Biochemist: The target is the UvrD-like helicase ATP-binding domain of the Gabija protein GajB from Bacillus cereus.

Target sequence: MSREQIIKDGGNILVTAGAGSGKTTILVSKIEADLKENKTHYSIAAVTFTNKAAKEIEGRLGYSSRGNFIGTNDGFVESEIIRPFIKDAFGNDYPDNFTAEYFDNQFASYDKGLQVLKYQNILGTYSNPKKNFKFQLALDILKKSLVARQYIFSKYFKIFIDEYQDSDKDMHNLFMYLKDQLKIKLFIVGDPKQSIYIWRGAEPENFNGLIENSTDFNKYHLTSNFRCC

Starting binder: MSEFEKKLRKDFKKLLKEAKDDPELFQKLLEEITEKHIKKAGDKDPDYKDIYNEVAYEGLKEFEKELKK

Predicted complex (target, then binder):
């Protein structure tokens, strides 16, 4: 019943599910259903925290993954927003061939992060793990660049986001911008009881806030009685 | 260049000139392009999404240059 309702639902969807409840299965099934119904140029993005999780989704979709984005949260903003449109938002003296670095070139402020990018050709990170420079930059690019907004708006009809309880504040802000300002549908899956990355800046209260207070999402709970095949 | 790609490039360029920074007009004109060209190509050209994405990216970059003149 809930699975069938999820598959037919064309809106913004929030699924809560515990371990072994078939979260990945419903996410893949929904992608397949949406792509079968959508015979246009529009694509989906499916984003995860790890390359391993992304490869699992891509493998299960098979040929259906063609023409769509299946990858990490970081990979999505790097390849679809930052690299294509950094020059449009910040000018030609900003590089688009930068190297992403995680442990070297840490900084305390956004402006320092921009200086590191501009003068050292490095997309770096904050020293504070609760802040996410990459997602702050991606959002800033979308706000500054009409053509970046038009590209994303005209390419994606839905973004599928796994393990949402592990999202940081800057990730949450970007995805809400895509939903609210660019009118892209969101399919959010997570387990509020499984947030294990708080030390990396995860803010489960964002996910919990959507569960409790949002009127923009159709909310479902997936039970652990899903049959194993 | 395929006939689909030629027609899409022409119409997308026209869309950008007409819509400029008006999101409602952009959406309306994009829906017209979808109905006119993309739905017909989807069953017959397996690369239609890749073709659209390339056309859109290149068209938007050209449009950005026009905006900054």
């Amino acid at each position: 019943m809930s699975r069938e309702q999820i598959i037919k639902d064309g809106g913004n969807i929030l699924v809560t599910a515990g371990a072994g409840s078939g979260k990945t299965t419903i996410l893949v099934s929904k992608i397949e259903a949406d792509l079968k119904e959508n015979k246009t140029h529009y694509s989906i993005a499916a984003v995860t925290f790890t390359n391993k999780a992304a490869k699992e989704i891509e493998g299960r979709l098979g040929y259906s993954s063609r023409g769509n984005f299946i990858g990490t949260n970081d990979g999505f903003v790097e390849s679809e927003i930052i690299r294509p449109f950094i020059k449009d938002a910040f000018g030609n003296d900003y590089p688009d061939n930068f190297t992403a670095e995680y442990f070297d070139n840490q900084f305390a402020s956004y402006d320092k992060g921009l200086q590191v990018l501009k003068y050292q050709n490095i997309l770096g990170t904050y020293s504070n793990p609760k802040k996410n420079f990459k997602f702050q930059l991606a959002l800033d690019i979308l706000k500054k660049s009409l053509v970046a907004r038009q590209y994303i708006f005209s390419k994606y009809f839905k973004i599928f986001i796994d393990e949402y309880q592990d999202s940081d504040k800057d990730m949450h802000n970007l995805f809400m911008y895509l939903k609210d300002q660019l009118k892209i549908k969101l399919f959010i899956v997570g387990d509020p009881k499984q947030s294990i990355y708080i030390w990396r800046g995860a803010e489960p209260e964002n996910f919990n806030g959507l569960i409790e207070n949002s009127t923009d999402f159709n909310k479902y709970h997936l039970t652990s009685n899903f049959r194993c095949c | 260049m395929s006939e689909f790609e030629k027609k899409l490039r022409k119409d997308f360029k026209k869309l950008l000139k007409e819509a400029k920074d008006d999101p409602e007009l952009f959406q309306k004109l994009l829906e017209e392009i979808t109905e006119k060209h993309i739905k017909k190509a989807g069953d017959k050209d397996p690369d239609y999404k890749d073709i659209y994405n390339e056309v859109a990216y290149e068209g938007l970059k050209e449009f950005e240059k026009e905006l900054k003149k």

Structural biologist: Every structure here is computed, and every binding outcome is inferred from those models rather than measured.

Biochemist: What does F4Y/T34D/Y52F do in the first round?

Structural biologist: It is predicted to bind more tightly and becomes the best design so far. The binder's Thr34 rests against target Thr40, while Asp34 also hydrogen-bonds to target His41. Binder Phe52 stays against His41 but, lacking a hydroxyl, gives up tyrosine's hydrogen bonds to target Ser154. Binder position 4 makes no lasting contact either way. This round alone cannot separate the swaps.

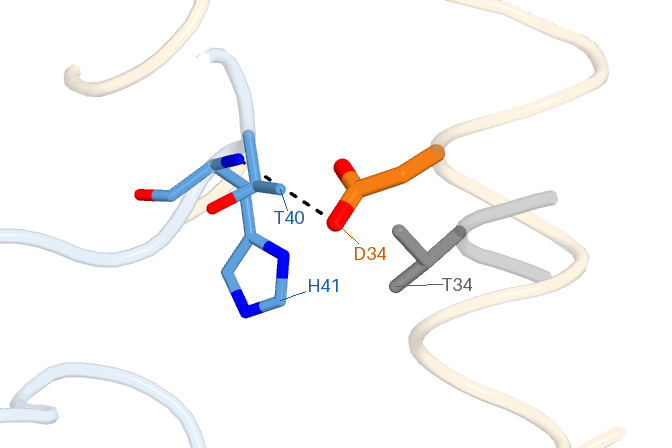
T34D beside target Thr40 and His41, with the old side chain gray, the new one orange and target residues blue. Each close-up shows one of several predicted models, with close polar atoms joined by dashes; some don't hold up in repeat predictions, and the text doesn't count them.

Biochemist: And adding K20G/Q27E/G59E?

Structural biologist: Predicted binding tightens again, so these carry forward. Binder Glu27 keeps glutamine's contact with target Phe153 and adds a salt bridge to target Lys183. Binder Gly20 retains the backbone hydrogen bond to target Gln150, and position 59 stays off the interface. The new charge pair may help, though it isn't isolated.

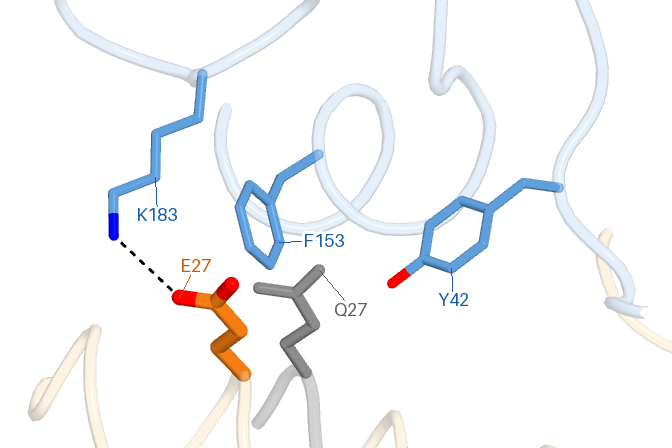
Q27E with target Tyr42, Phe153 and Lys183.

Biochemist: What about D34T, which restores the threonine?

Structural biologist: That is predicted to bind more tightly, making it the best design so far. Binder Thr34 touches target Thr40 and His41 without aspartate's hydrogen bonds, and binder Tyr48 regains a hydrogen bond to the Thr40 backbone. Perhaps partly burying a charge costs more than those bonds repay. The first round probably improves despite Asp34.

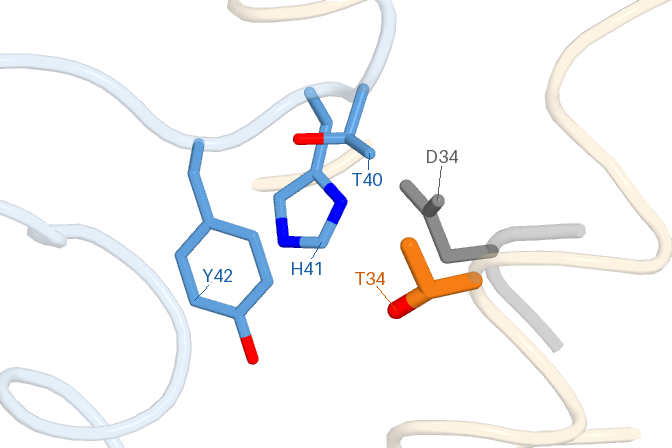
D34T with target Thr40, His41 and Tyr42.

Biochemist: How does K49Q/F52Y/L60A compare?

Structural biologist: It is predicted to bind far more weakly and is dropped. Binder Gln49 keeps the hydrogen bond to the target's Tyr42 backbone but loses lysine's packing against His41 and Gly67. Binder Leu60 lies against target Gln150 and Tyr151, whereas alanine hardly reaches the surface. Binder Tyr52 bonds to target Ser154 again. Lost packing may contribute, but any of the swaps could be responsible.

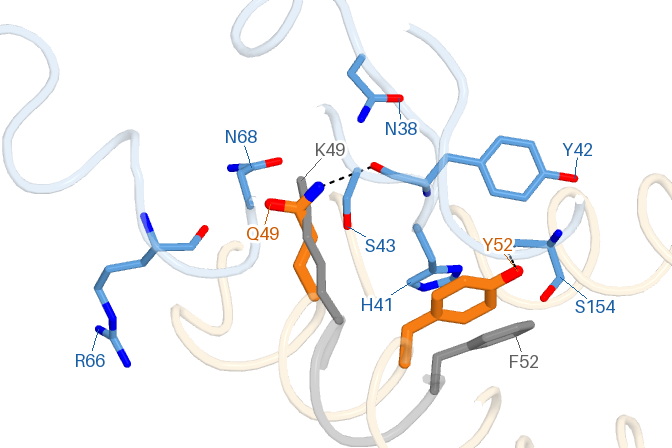
K49Q/F52Y with target residues including His41, Tyr42 and Ser154.

Biochemist: And F52Y alone?

Structural biologist: Much weaker binding is predicted, so the binder keeps Phe52. Both rings touch target His41, and tyrosine adds hydrogen bonds to target Ser154. However, the binder's second helix loses contacts: Glu27 with target Lys183, Leu30 with target Phe153, and Thr34 with His41. My inference is that accommodating the hydroxyl disturbs the neighboring helix's fit.

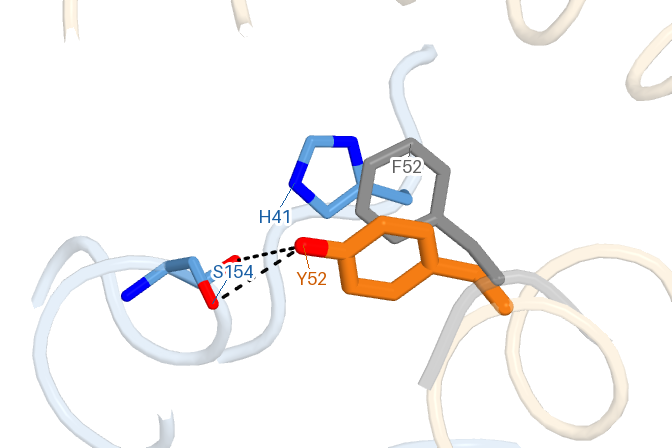
F52Y with target His41 and Ser154.

Biochemist: What happens with T34D/K49Q/N53Y?

Structural biologist: The variant is predicted to bind far more weakly and is set aside. Beforehand, binder Thr34 and Lys49 touch target His41, and binder Asn53 touches target Lys155. Afterward the binder cannot be placed reliably, so there are no new contacts to interpret. Asp34 is already disfavored alone, but may not explain the whole loss.

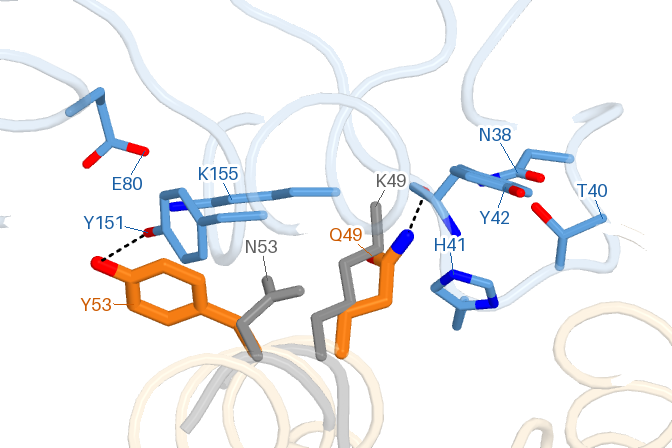
K49Q/N53Y with target residues including His41, Tyr42 and Lys155.

Biochemist: What does the charge reversal E64R do?

Structural biologist: It is predicted to bind more weakly, so Glu64 stays. That binder glutamate touches target Val147 and sits near the like-charged target Asp88. Arginine forms a salt bridge with Asp88 but leaves Val147. Farther away, binder Asp47 loses target Arg66, and binder Tyr48 loses target Thr40 and His41. The local charge match may come at the expense of the overall fit.

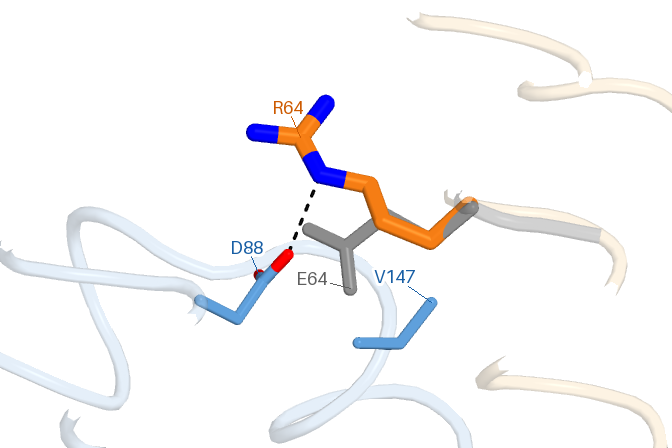
E64R with target Asp88 and Val147.

Biochemist: How about E27Q/T34D/Y57F?

Structural biologist: Predicted binding weakens, and none is kept. Binder Gln27 loses the salt bridge to target Lys183. Binder Asp34 again bonds to target His41, while Tyr48 loses its bond to target Thr40. Binder Phe57 covers the same target residues as tyrosine: Pro84, Phe85 and Tyr151. That makes the first two swaps the likelier causes.

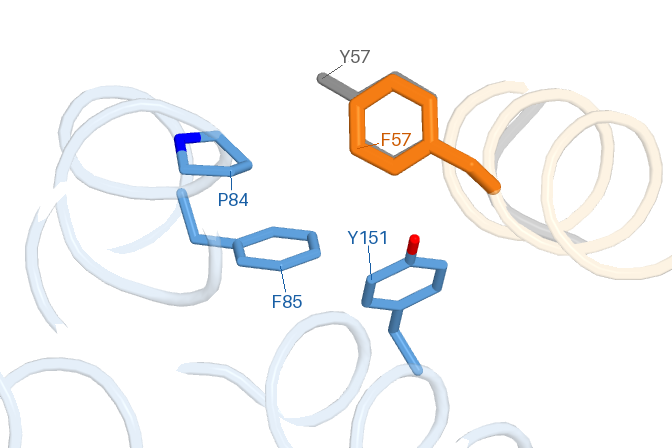
Y57F with target Pro84, Phe85 and Tyr151.

Biochemist: And the round with Y48V/F52Y/Y57K?

Structural biologist: This one is predicted to bind much more weakly and is discarded. The binder sits differently, with positions 48 and 52 no longer holding target His41. Binder Lys57 touches that histidine instead of the target patch around Phe85. Removing two aromatic rings plausibly undermines the original arrangement, although F52Y is costly by itself.

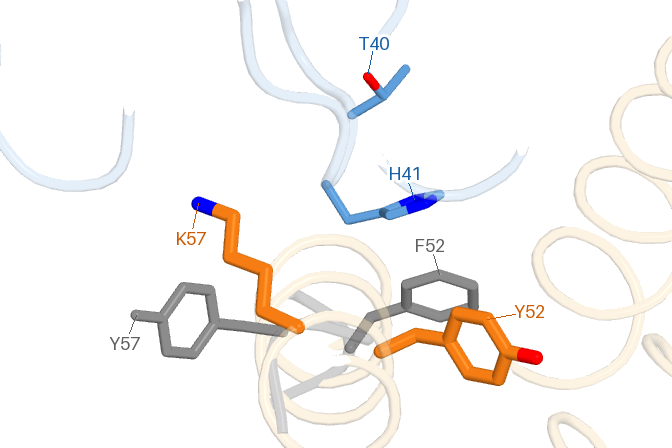
F52Y/Y57K with target Thr40 and His41, the earlier binder overlaid on the new pose.

Biochemist: What comes of Y48I/K49Y/N53H?

Structural biologist: Binding is expected to be far weaker, so the best design so far stands. Binder Ile48 loses tyrosine's contacts with target Thr40 and His41. Binder Tyr49 hydrogen-bonds to the target backbone at Thr40 instead of Tyr42, and binder His53 adds a bond to the His41 backbone. The new bonds apparently don't replace what is lost, though no single swap can be blamed.

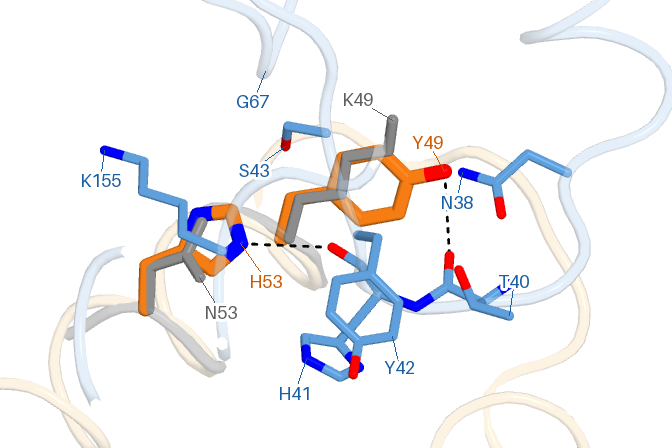
K49Y/N53H with target residues including Thr40, His41, Gly67 and Lys155.

Biochemist: What about K68R?

Structural biologist: Predicted binding is about the same, and the swap isn't adopted. Binder Lys68 only grazes target Asp88, whereas arginine hydrogen-bonds to the target backbone at Lys87 and Asp88. Near the binder's end, such bonds may merely replace bonds to water.

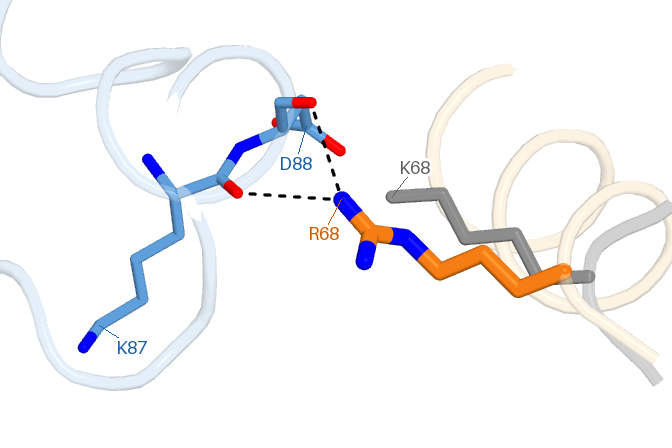
K68R with target Lys87 and Asp88.

Biochemist: And G20Q?

Structural biologist: It is predicted to bind about as tightly, so Gly20 remains. Either residue in this binder loop just brushes target Leu146 and Gln150, which suggests that the side chain has little to do.

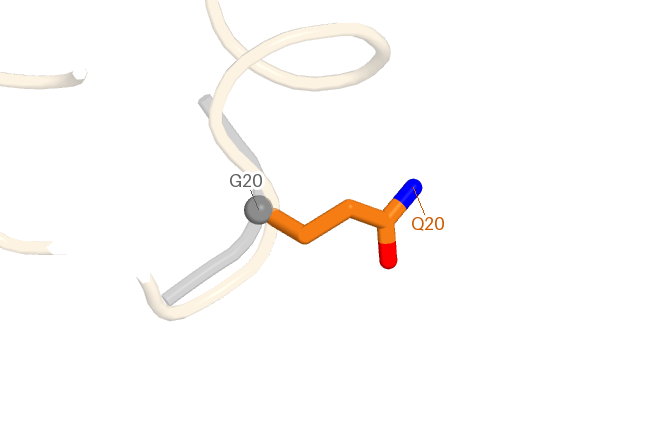
G20Q, with no target residue near enough to draw.

Biochemist: How does N53T fare?

Structural biologist: The prediction is essentially unchanged, and the binder keeps Asn53. Threonine preserves the contact with target Lys155 and adds target Tyr151, while binder Tyr57 slips off target Pro84. Small gains and losses may cancel.

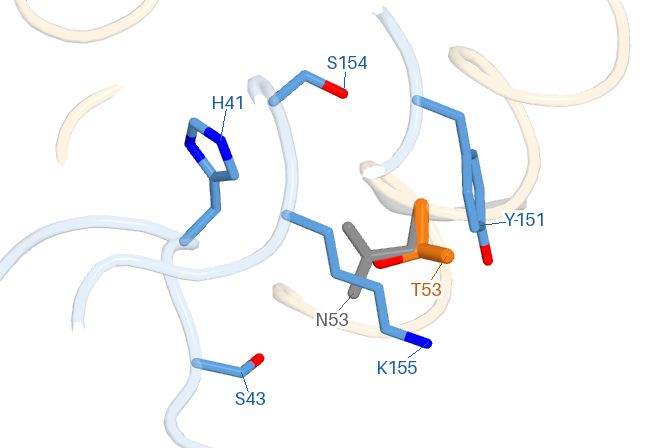
N53T with target residues including Tyr151, Ser154 and Lys155.

Biochemist: What is the effect of D43Y?

Structural biologist: Modelled binding stays level, so it isn't carried forward. Binder Asp43 has no persistent partner, while tyrosine lies against target Lys39 and Thr40 and hydrogen-bonds to their backbones. The contacts don't explain why this brings no gain.

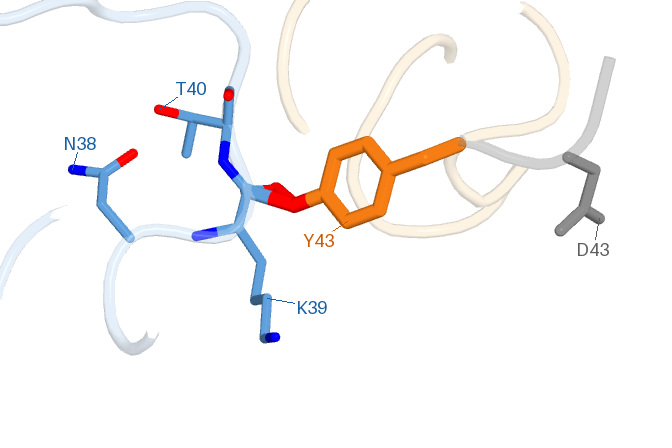
D43Y with target Asn38, Lys39 and Thr40.

Biochemist: And F26H/Y48N/E64H?

Structural biologist: It is predicted to bind far more weakly and is rejected. The swaps replace binder side chains that rest on the target: Phe26 on Gln150 and Phe153, Tyr48 on His41, and Glu64 on Asp88 and Val147. No dependable placement emerges, so lost aromatic packing is only a plausible cause.

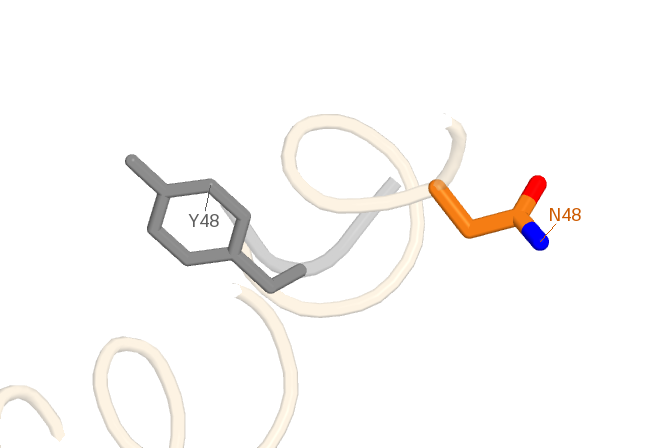
Y48N, with the earlier binder overlaid on the new pose and no target residue near enough to draw.

Biochemist: What does Y57F do by itself?

Structural biologist: It is predicted to bind about equally well, and Tyr57 stays. Either binder ring sits against target Pro84, Phe85 and Tyr151, so the hydroxyl seems dispensable. That supports attributing the loss with E27Q/T34D/Y57F to the other swaps.

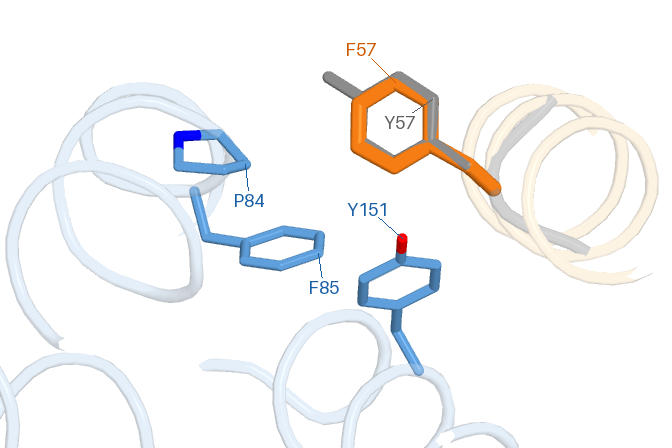
Y57F beside target Pro84, Phe85 and Tyr151.

Biochemist: Which design is best overall?

Structural biologist: The one from the third round, which differs from the start by F4Y/K20G/Q27E/Y52F/G59E. It is predicted to bind far more tightly than the start, with a confidently modelled interface.

Its sequence: MSEYEKKLRKDFKKLLKEAGDDPELFEKLLEEITEKHIKKAGDKDPDYKDIFNEVAYEELKEFEKELKK

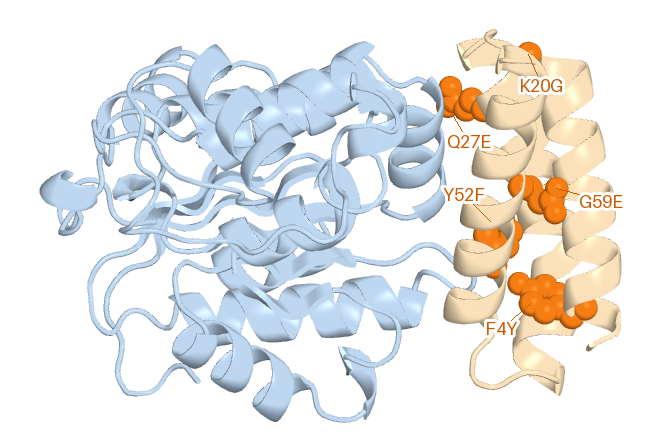
The whole final complex, with the target pale blue, the binder pale orange and side chains that differ from the start as orange spheres.

Biochemist: So what does this target want from a binder?

Structural biologist: The predictions favor close packing from the binder's second and third helices. Around target Thr40 and His41, the clearest preferences are phenylalanine over tyrosine at binder position 52 and threonine over aspartate at 34. Binder Tyr48 and Lys49 also look worth keeping there, although that evidence comes from combined swaps.

The target surface from Gln150 to Ser154 takes the binder's hydrophobic Phe26, Leu30 and Leu60, while the Pro84, Phe85 and Tyr151 patch accepts tyrosine or phenylalanine at binder position 57. Binder Glu27, Asp47 and Lys61 pair with target Lys183, Arg66 and Asp88 respectively, though none is tested alone.

The predictions disfavor arginine at binder position 64 and combinations that replace the large packing residues with smaller or more polar ones. They give no reward for extra hydrogen bonds from positions 43 or 68, so judge any new polar contact by what happens across the whole interface.